Side-chain changes in a minibinder against a Chryseobacterium lipocalin-like protein

The target was a lipocalin-like domain-containing protein from Chryseobacterium.

Target sequence: MKKVCLSILTILLLTSCSNGDSETTEENKNQSQQFIGKWHRYKTIILNGKTDVPLNSYNHAKCEIEAIHELTSNSKYLLTNYVLNYSTNQCQQIGGVETYPYSYSSSTNILNIDGEKYYIKHSDSNELILQDYDYYDQNGDGTKDKKLDYYKK

Starting minibinder: MSEDIDVEEVLRLAYKRYGREPTRRTLRRMRNILRYIVKQFPEKQARELLESMDMEELYALLIVYESSKENNESIRKAIVEVLRKRLQ

Structure prediction before any mutation:
């Protein structure tokens, strides 16, 4: 009665995580769930790590922008890539859809895609900005630059 | 002589400029693109594709080429030349 009743009630409350999945999704929706969807990377900026002065800026080519970066509600990252077909002057899919797991930590605002960490710098319904997560230089002597990837719908 | 030396120097400069090695996902993507370029593109069209790539992509593509068994000198030279221009 004690263990079994507590376990069953706890499991039922936590397995109404099937129902609570909606509530959990709702709670995360206000903070960071806006990264869920299909995204197109259109720009990459490299900033000086100390001054934030831009070092490089890349406006991506049309067929690279065509690539679909999808973050799903079931924690999958799907990537579909394209290249220009010079005969048709149209973007042509290369390879199959790549699938990777992802996870998100609301406490650190870090998106982890297949072991590669990104700080979410901005996320709304129209734009997603990811910064590569730098591992710390423990000696404090180096200036690690910041890579920012800009995504739109 | 000079091509192998050029590749090592270009890789060193790319690492210095980019600040780290490319991600595993970028390397995988470039591996797929390399196979496509080598099998399908005339040299001119391959160069146009390379010129559309950013520095991380070119850096990753050169790493992938150097670790492959590909022996297409015109593609190898094109990758090196475009990446070197980015590093100026």
């Amino acid at each position: 009665m004690k263990k079994v009743c507590l376990s069953i009630l706890t499991i039922l409350l936590l397995t109404s995580c099937s129902n609570g999945d909606s509530e959990t999704t709702e709670e995360n929706k206000n903070q960071s769930q806006q990264f869920i969807g299909k995204w197109h990377r259109y720009k990459t900026i490299i900033l000086n790590g100390k001054t934030d002065v831009p070092l490089n800026s890349y406006n991506h080519a049309k067929c690279e922008i065509e690539a679909i970066h999808e973050l799903t509600s079931n924690s999958k990252y799907l990537l579909t890539n394209y290249v220009l077909n010079y005969s048709t002057n149209q973007c042509q899919q290369i390879g199959g859809v790549e699938t990777y797991p992802y996870s998100y930590s609301s406490s650190t605002n870090i998106l982890n895609i297949d072991g590669e960490k990104y700080y979410i710098k901005h996320s709304d319904s129209n734009e997603l900005i990811l910064q590569d997560y730098d591992y710390y230089d423990q000696n404090g002597d180096g200036t690690k630059d910041k890579k920012l990837d800009y995504y739109k719908k | 002589m000079s091509e192998d030396i050029d590749v090592e120097e270009v890789l060193r400069l790319a690492y210095k400029r980019y600040g780290r090695e490319p991600t595993r996902r970028t390397l995988r993507r470039m591996r797929n693109i390399l196979r496509y370029i080598v099998k399908q593109f005339p040299e001119k069209q391959a160069r146009e594709l390379l010129e559309s790539m950013d520095m991380e992509e070119l850096y990753a593509l050169l790493i992938v080429y150097e670790s492959s068994k590909e022996n297409n000198e015109s593609i190898r030279k094109a990758i090196v030349e475009v990446l070197r221009k980015r590093l100026q």

Every structure and binding outcome here was predicted by computation, not measured.

The first variant, R17Y/R20N/R28F, replaced three binder arginines, of which only Arg28 had a steady partner, hydrogen bonding to target Tyr100. The predicted call was worse than the starting design. No reliable binding arrangement emerged, so the lost hydrogen bond was only one possible cause.

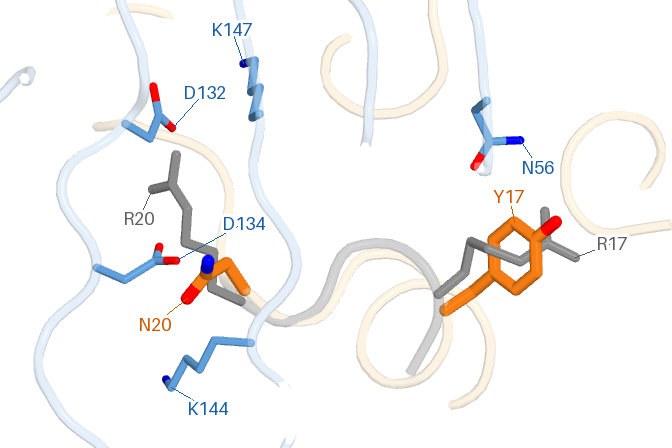
R17Y/R20N overlaid on the earlier pose near target Asp132, Asp134 and Lys147, with old side chains gray, new ones orange and target residues blue. The close-ups each come from a single predicted structure, whose polar contacts are dashed; a bond that most other predictions lack is treated as absent in the text.

R20H/E57F altered the unengaged Arg20 and Glu57, which formed a salt bridge with target Arg41 but lay near target Glu64. Within the binder, these changes decreased predicted affinity. The variant could not be placed with confidence, leaving no contacts to explain why.

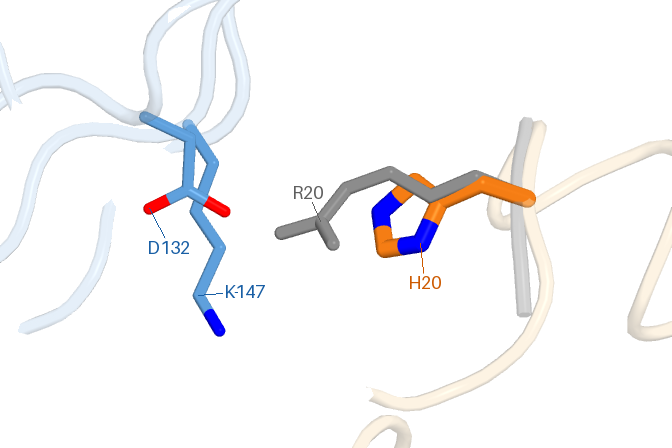
R20H overlaid on the earlier pose near target Asp132 and Lys147.

In F41I/E48W, both original residues faced target Tyr86: loop residue Phe41 rested against it, and Glu48 of helix 3 grazed it. The computed effect was reduced target engagement. The pose was uncertain, though isoleucine may have been a poor substitute for ring-to-ring contact.

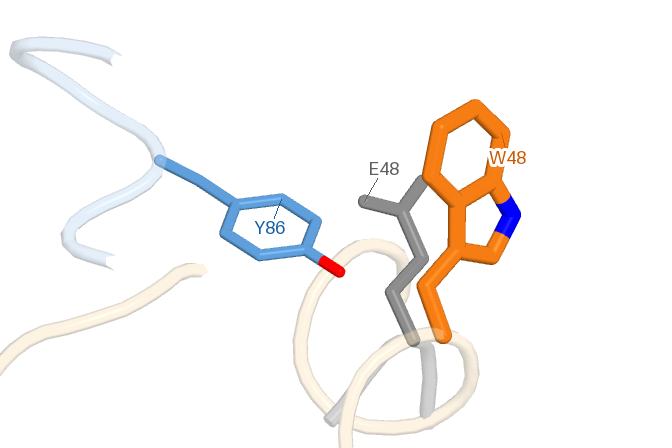
E48W beside target Tyr86.

T23N/Y36D replaced Thr23, which touched target Glu116, and Tyr36 of helix 2, which covered target Val83 and Ile94 and hydrogen bonded to Gln92. Once both changes were in the sequence, expected affinity was lower. No dependable pose resulted; a carboxylate, being costly to strip of water, probably suited that nonpolar patch badly.

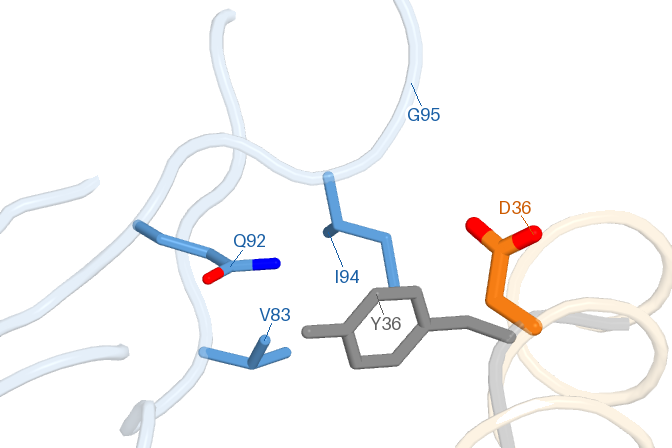
Y36D with target Val83, Gln92 and Ile94.

R25F/E57K reversed the charge facing target Arg41 and Glu64 and removed binder Arg25, which lay against target Tyr77 and Tyr100 and hydrogen bonded to Tyr118. Under these changes, predicted affinity held about steady, and the starting design was retained. Phe25 kept the packing without the hydrogen bond. Lys57 paired with target Glu64 but approached Arg41, plausibly exchanging one attraction and repulsion for another.

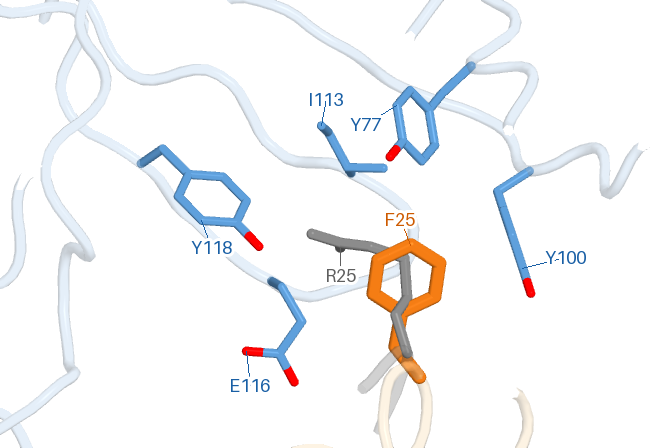
R25F among target Tyr77, Tyr100 and Tyr118.

M53Y/M55F replaced loop residue Met53, which had no steady contact, and Met55 of helix 4, which brushed target Tyr58. The predicted call was far better, making this the best design so far. Tyr53 lay against target Glu64 and hydrogen bonded to it, while Phe55 met target Tyr136. Elsewhere, binder Tyr18 reached target Tyr135, and binder Arg20 and Arg24 formed salt bridges with target Glu116 and Asp114, respectively. The rings may have seated the whole binder more fully, although their contributions could not be separated.

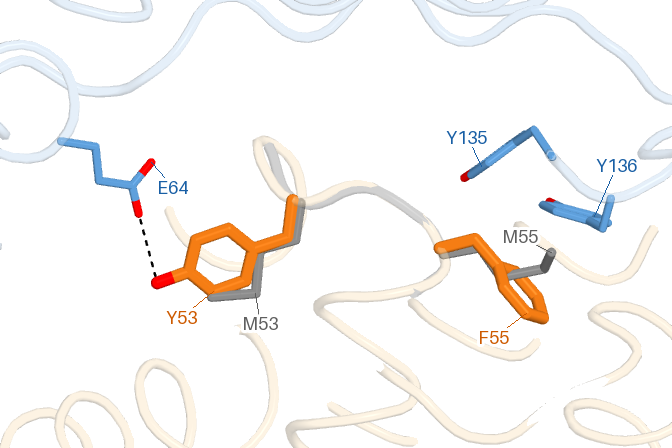
M53Y/M55F near target Glu64, Tyr135 and Tyr136, with the old binder overlaid on the new pose.

On that background, R28Y/S52D changed Arg28, now against target Glu98, and Ser52, which skimmed target residues 58 to 61 and Glu64. The pair greatly decreased modeled affinity. Tyr28 still touched Glu98, but binder Arg25 and Phe41 lost their packing with target Ile113 and Val83, respectively, and binder Glu57 neared target Glu64. Removing a positive charge and adding a negative one probably disfavored these acidic surroundings.

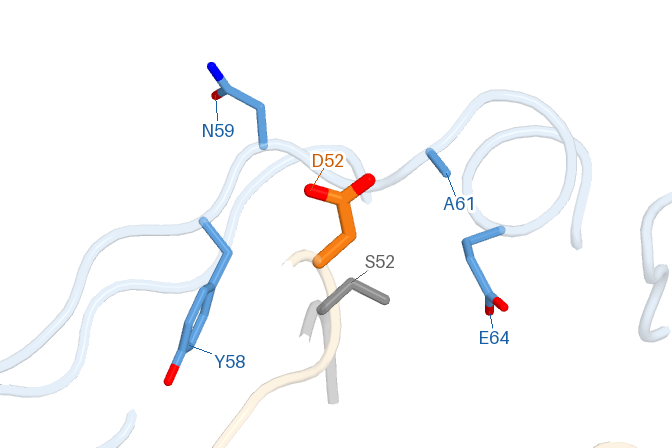
S52D with target Tyr58, Asn59, Ala61 and Glu64.

Next came R25Y/Q40H/Q88V. Arg25 lay against target Tyr100 and Ile113, hydrogen bonding to the Ile113 backbone and Tyr118; binder Gln40 grazed target Asn85 and Tyr86, and binder Gln88 had no steady partner. Predicted engagement was much reduced relative to the best design so far. Tyr25 contacted target Tyr100 and Glu116 and kept the Tyr118 bond but lost Ile113, while His40 and Val88 made no lasting contact. Since a variant with phenylalanine at position 25 had been tolerated, a ring alone did not explain the drop.

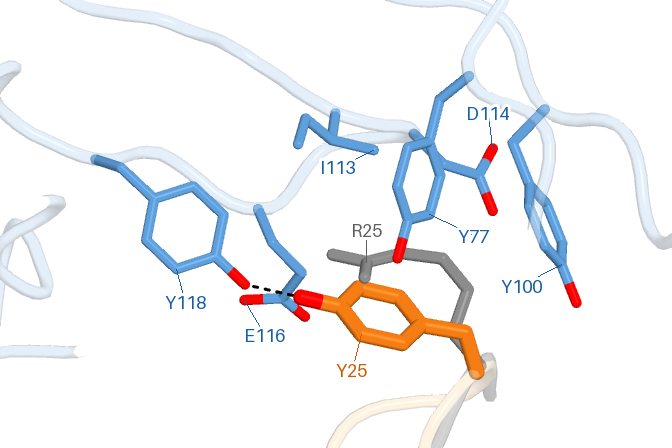
R25Y among target Tyr100, Ile113, Glu116 and Tyr118.

R25L/Y36M replaced the same arginine and Tyr36, which now spanned target Val83, Leu84, Asn85 and Gln92. With these in place, computed affinity was far lower. The binder shifted, with Leu25 against target Tyr77, Tyr100 and Ile113, and Met36 against target Val83 and Ile94. Losing the broad ring at position 36 was a plausible cause, though not an isolated one.

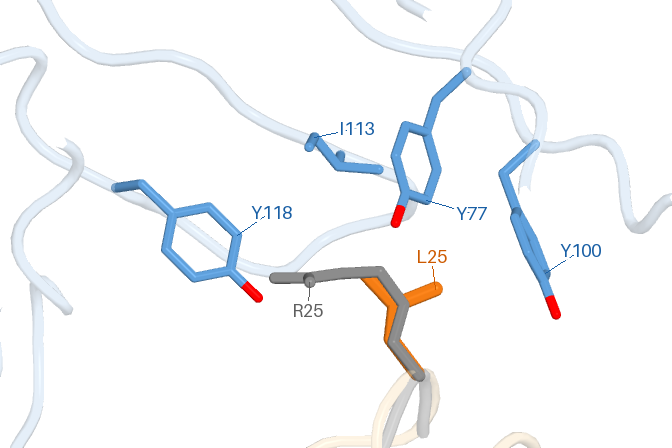
R25L near target Tyr77, Tyr100 and Ile113, with the old binder overlaid on the new pose.

Y53E/R86G removed two side chains that each packed and hydrogen bonded: Tyr53 with target Glu64, and Arg86 of helix 5 with target Tyr58. Under this pair, predicted affinity went down sharply. No trustworthy pose was found. Glutamate would probably have repelled target Glu64, and glycine may have both forfeited a contact and loosened its helix.

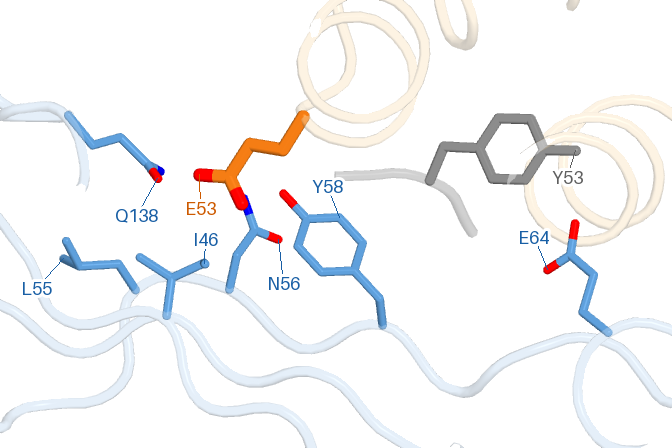
Y53E overlaid on the earlier pose near target Tyr58 and Glu64.

R29N/F41M changed Arg29, which touched target Asn81 near the like-charged Arg41, and binder Phe41, which rested on target Val83 and Tyr86. The modeled call was far worse. Asn29 hydrogen bonded to target Asn81, and Met41 retained only target Tyr86. Binder Arg20 and Arg24 also lost their salt bridges, and Arg25 its packing with target Ile113, suggesting that a new local bond could not repay a wider disturbance.

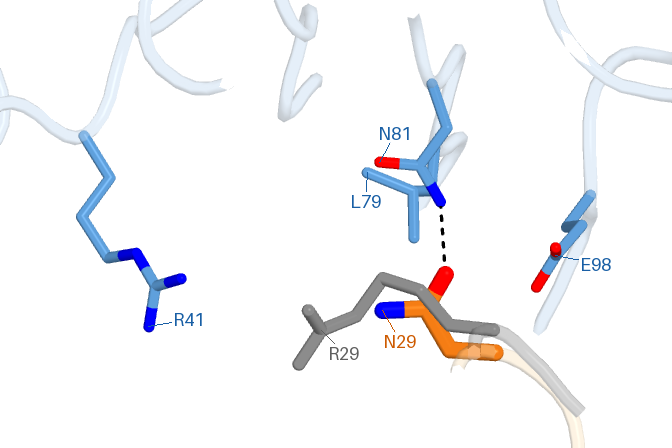
R29N with target Arg41, Leu79 and Asn81.

R29K/Y36F/S52Q revisited Arg29 beside target Asn81, Tyr36 with its hydrogen bond to target Gln92, and Ser52 at the edge of the target loop around Ala61. These changes increased the binder's predicted affinity, and all were carried forward. Lys29, though still near target Arg41, gained a salt bridge with Glu64. Phe36 kept the tyrosine's packing, suggesting that the hydroxyl was dispensable, and Gln52 settled against target Ala61. Binder Asn32 and Leu49 also reached target Ile94 and Tyr86, respectively. Together the gains apparently outweighed several losses, including the bridge from binder Glu57 to target Arg41.

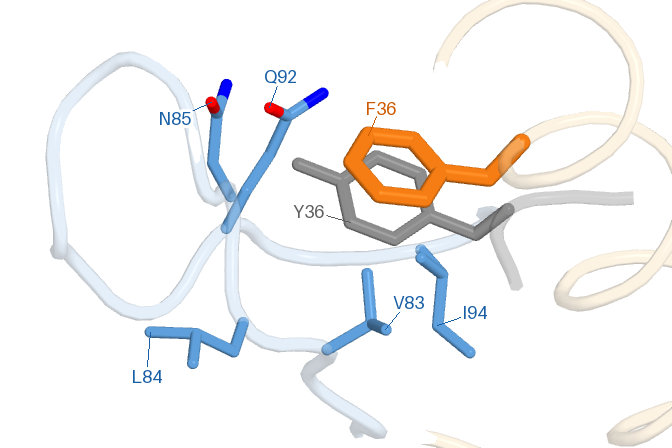
Y36F with target Val83, Leu84, Asn85 and Gln92.

R25M/Q45F/L49W replaced Arg25, hydrogen bonded among the target tyrosines and Ile113, and the helix 3 residues Gln45 and Leu49, both against target Tyr86. Expected engagement was comparable to the best design so far, and the changes were not kept. Met25 preserved the packing without the hydrogen bonds. Phe45 lost steady contact, whereas Trp49 and binder Gln40 gained hydrogen bonds to target Tyr86, so gains and losses may have balanced.

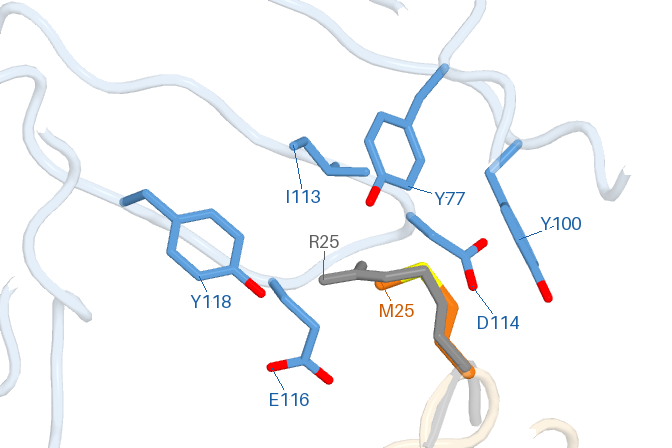
R25M among target Tyr77, Tyr100 and Ile113.

R28K/I33V altered two helix 2 residues: Arg28, against target Glu98, and Ile33, against target Val83 and Ile94. Once they were introduced, predicted affinity was essentially unchanged, and neither was retained. Lys28 still met Glu98, while Val33 touched only Ile94. Conserving charge at one position and nonpolar character at the other probably sufficed.

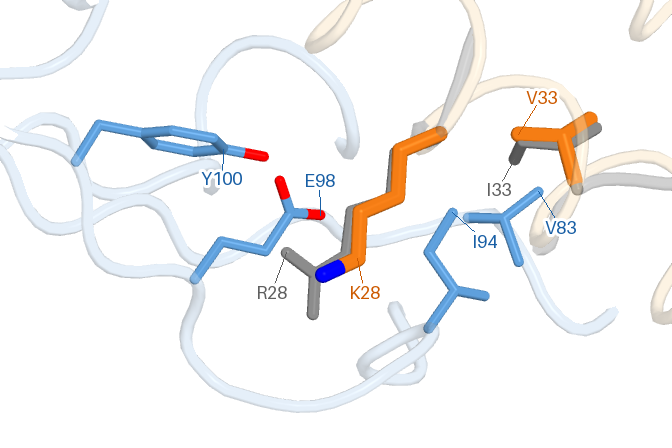
R28K/I33V with target Val83, Ile94 and Glu98.

E48V/D54V removed two binder acids: Glu48, in glancing contact with target Tyr86, and loop residue Asp54, paired with target Lys147. Under these changes, computed affinity fell steeply. The complex could not be modeled confidently, but loss of the salt bridge was a reasonable suspect.

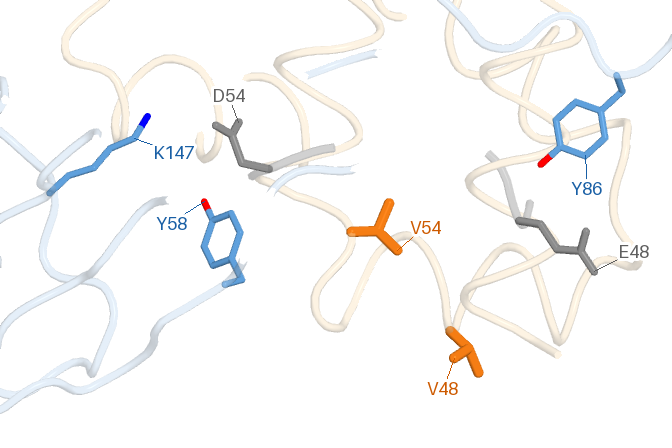
E48V/D54V overlaid on the earlier pose near target Tyr58, Tyr86 and Lys147.

R25I/D54E replaced Arg25, with its hydrogen bonds to target Ile113 and Tyr118, and Asp54, the partner of target Lys147. Predicted engagement improved, and both changes were kept. Ile25 lay against target Tyr77, Tyr100 and Asp114. Glu54 bridged target Arg41 as well as Lys147, hydrogen bonded to Tyr58 and touched His60, though it also approached Asp149. Binder Tyr18 and Arg20 gained contact with target Tyr135, while binder Phe36 lost target Leu84. The acid's longer reach offered a likely explanation, but neither change was tested alone.

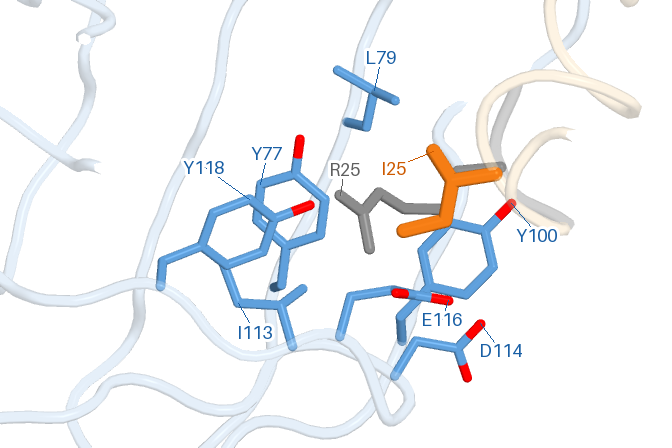
R25I among target Tyr77, Tyr100 and Asp114.

The best design overall carried R25I/R29K/Y36F/S52Q/M53Y/D54E/M55F. Its interface was modeled with confidence, and it was predicted to bind far better than the start.

Final minibinder: MSEDIDVEEVLRLAYKRYGREPTRITLRKMRNILRFIVKQFPEKQARELLEQYEFEELYALLIVYESSKENNESIRKAIVEVLRKRLQ

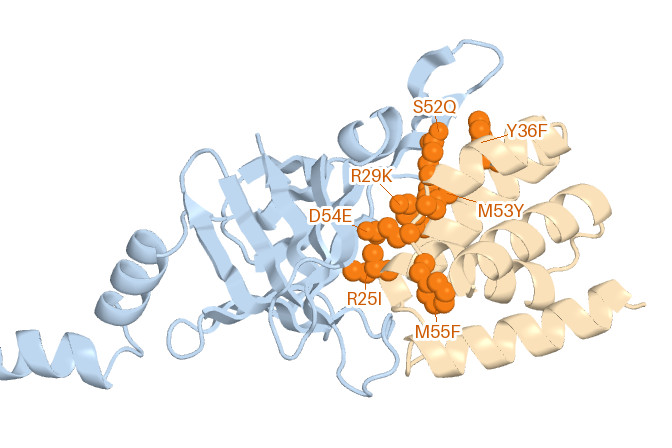
The final complex, with the target pale blue, the binder pale orange and side chains differing from the start as orange spheres.

Because changes always came in groups, the preferences at single positions remained inferences. The predictions favored aromatic rings at binder positions 53 and 55, against target Glu64 and Tyr136, with a glutamate between them reaching target Arg41 and Lys147. They also favored rings at binder positions 36 and 41 and a nonpolar side chain at 33, covering the target surface of Val83, Tyr86 and Ile94. Positive side chains at binder positions 20, 24, 28 and 29 complemented target Glu116, Asp114, Glu98 and Glu64, respectively, and neutral glutamine suited position 52. Binder position 25 packed against the target tyrosines without needing a charge: isoleucine, methionine and phenylalanine appeared in improved or comparable variants, although leucine and tyrosine appeared in much poorer ones.

The predictions disfavored variants that put acids at binder positions 36, 52 or 53, traded the rings at 36 or 41 for nonaromatic side chains, or removed the charge at 28, 29 or 54.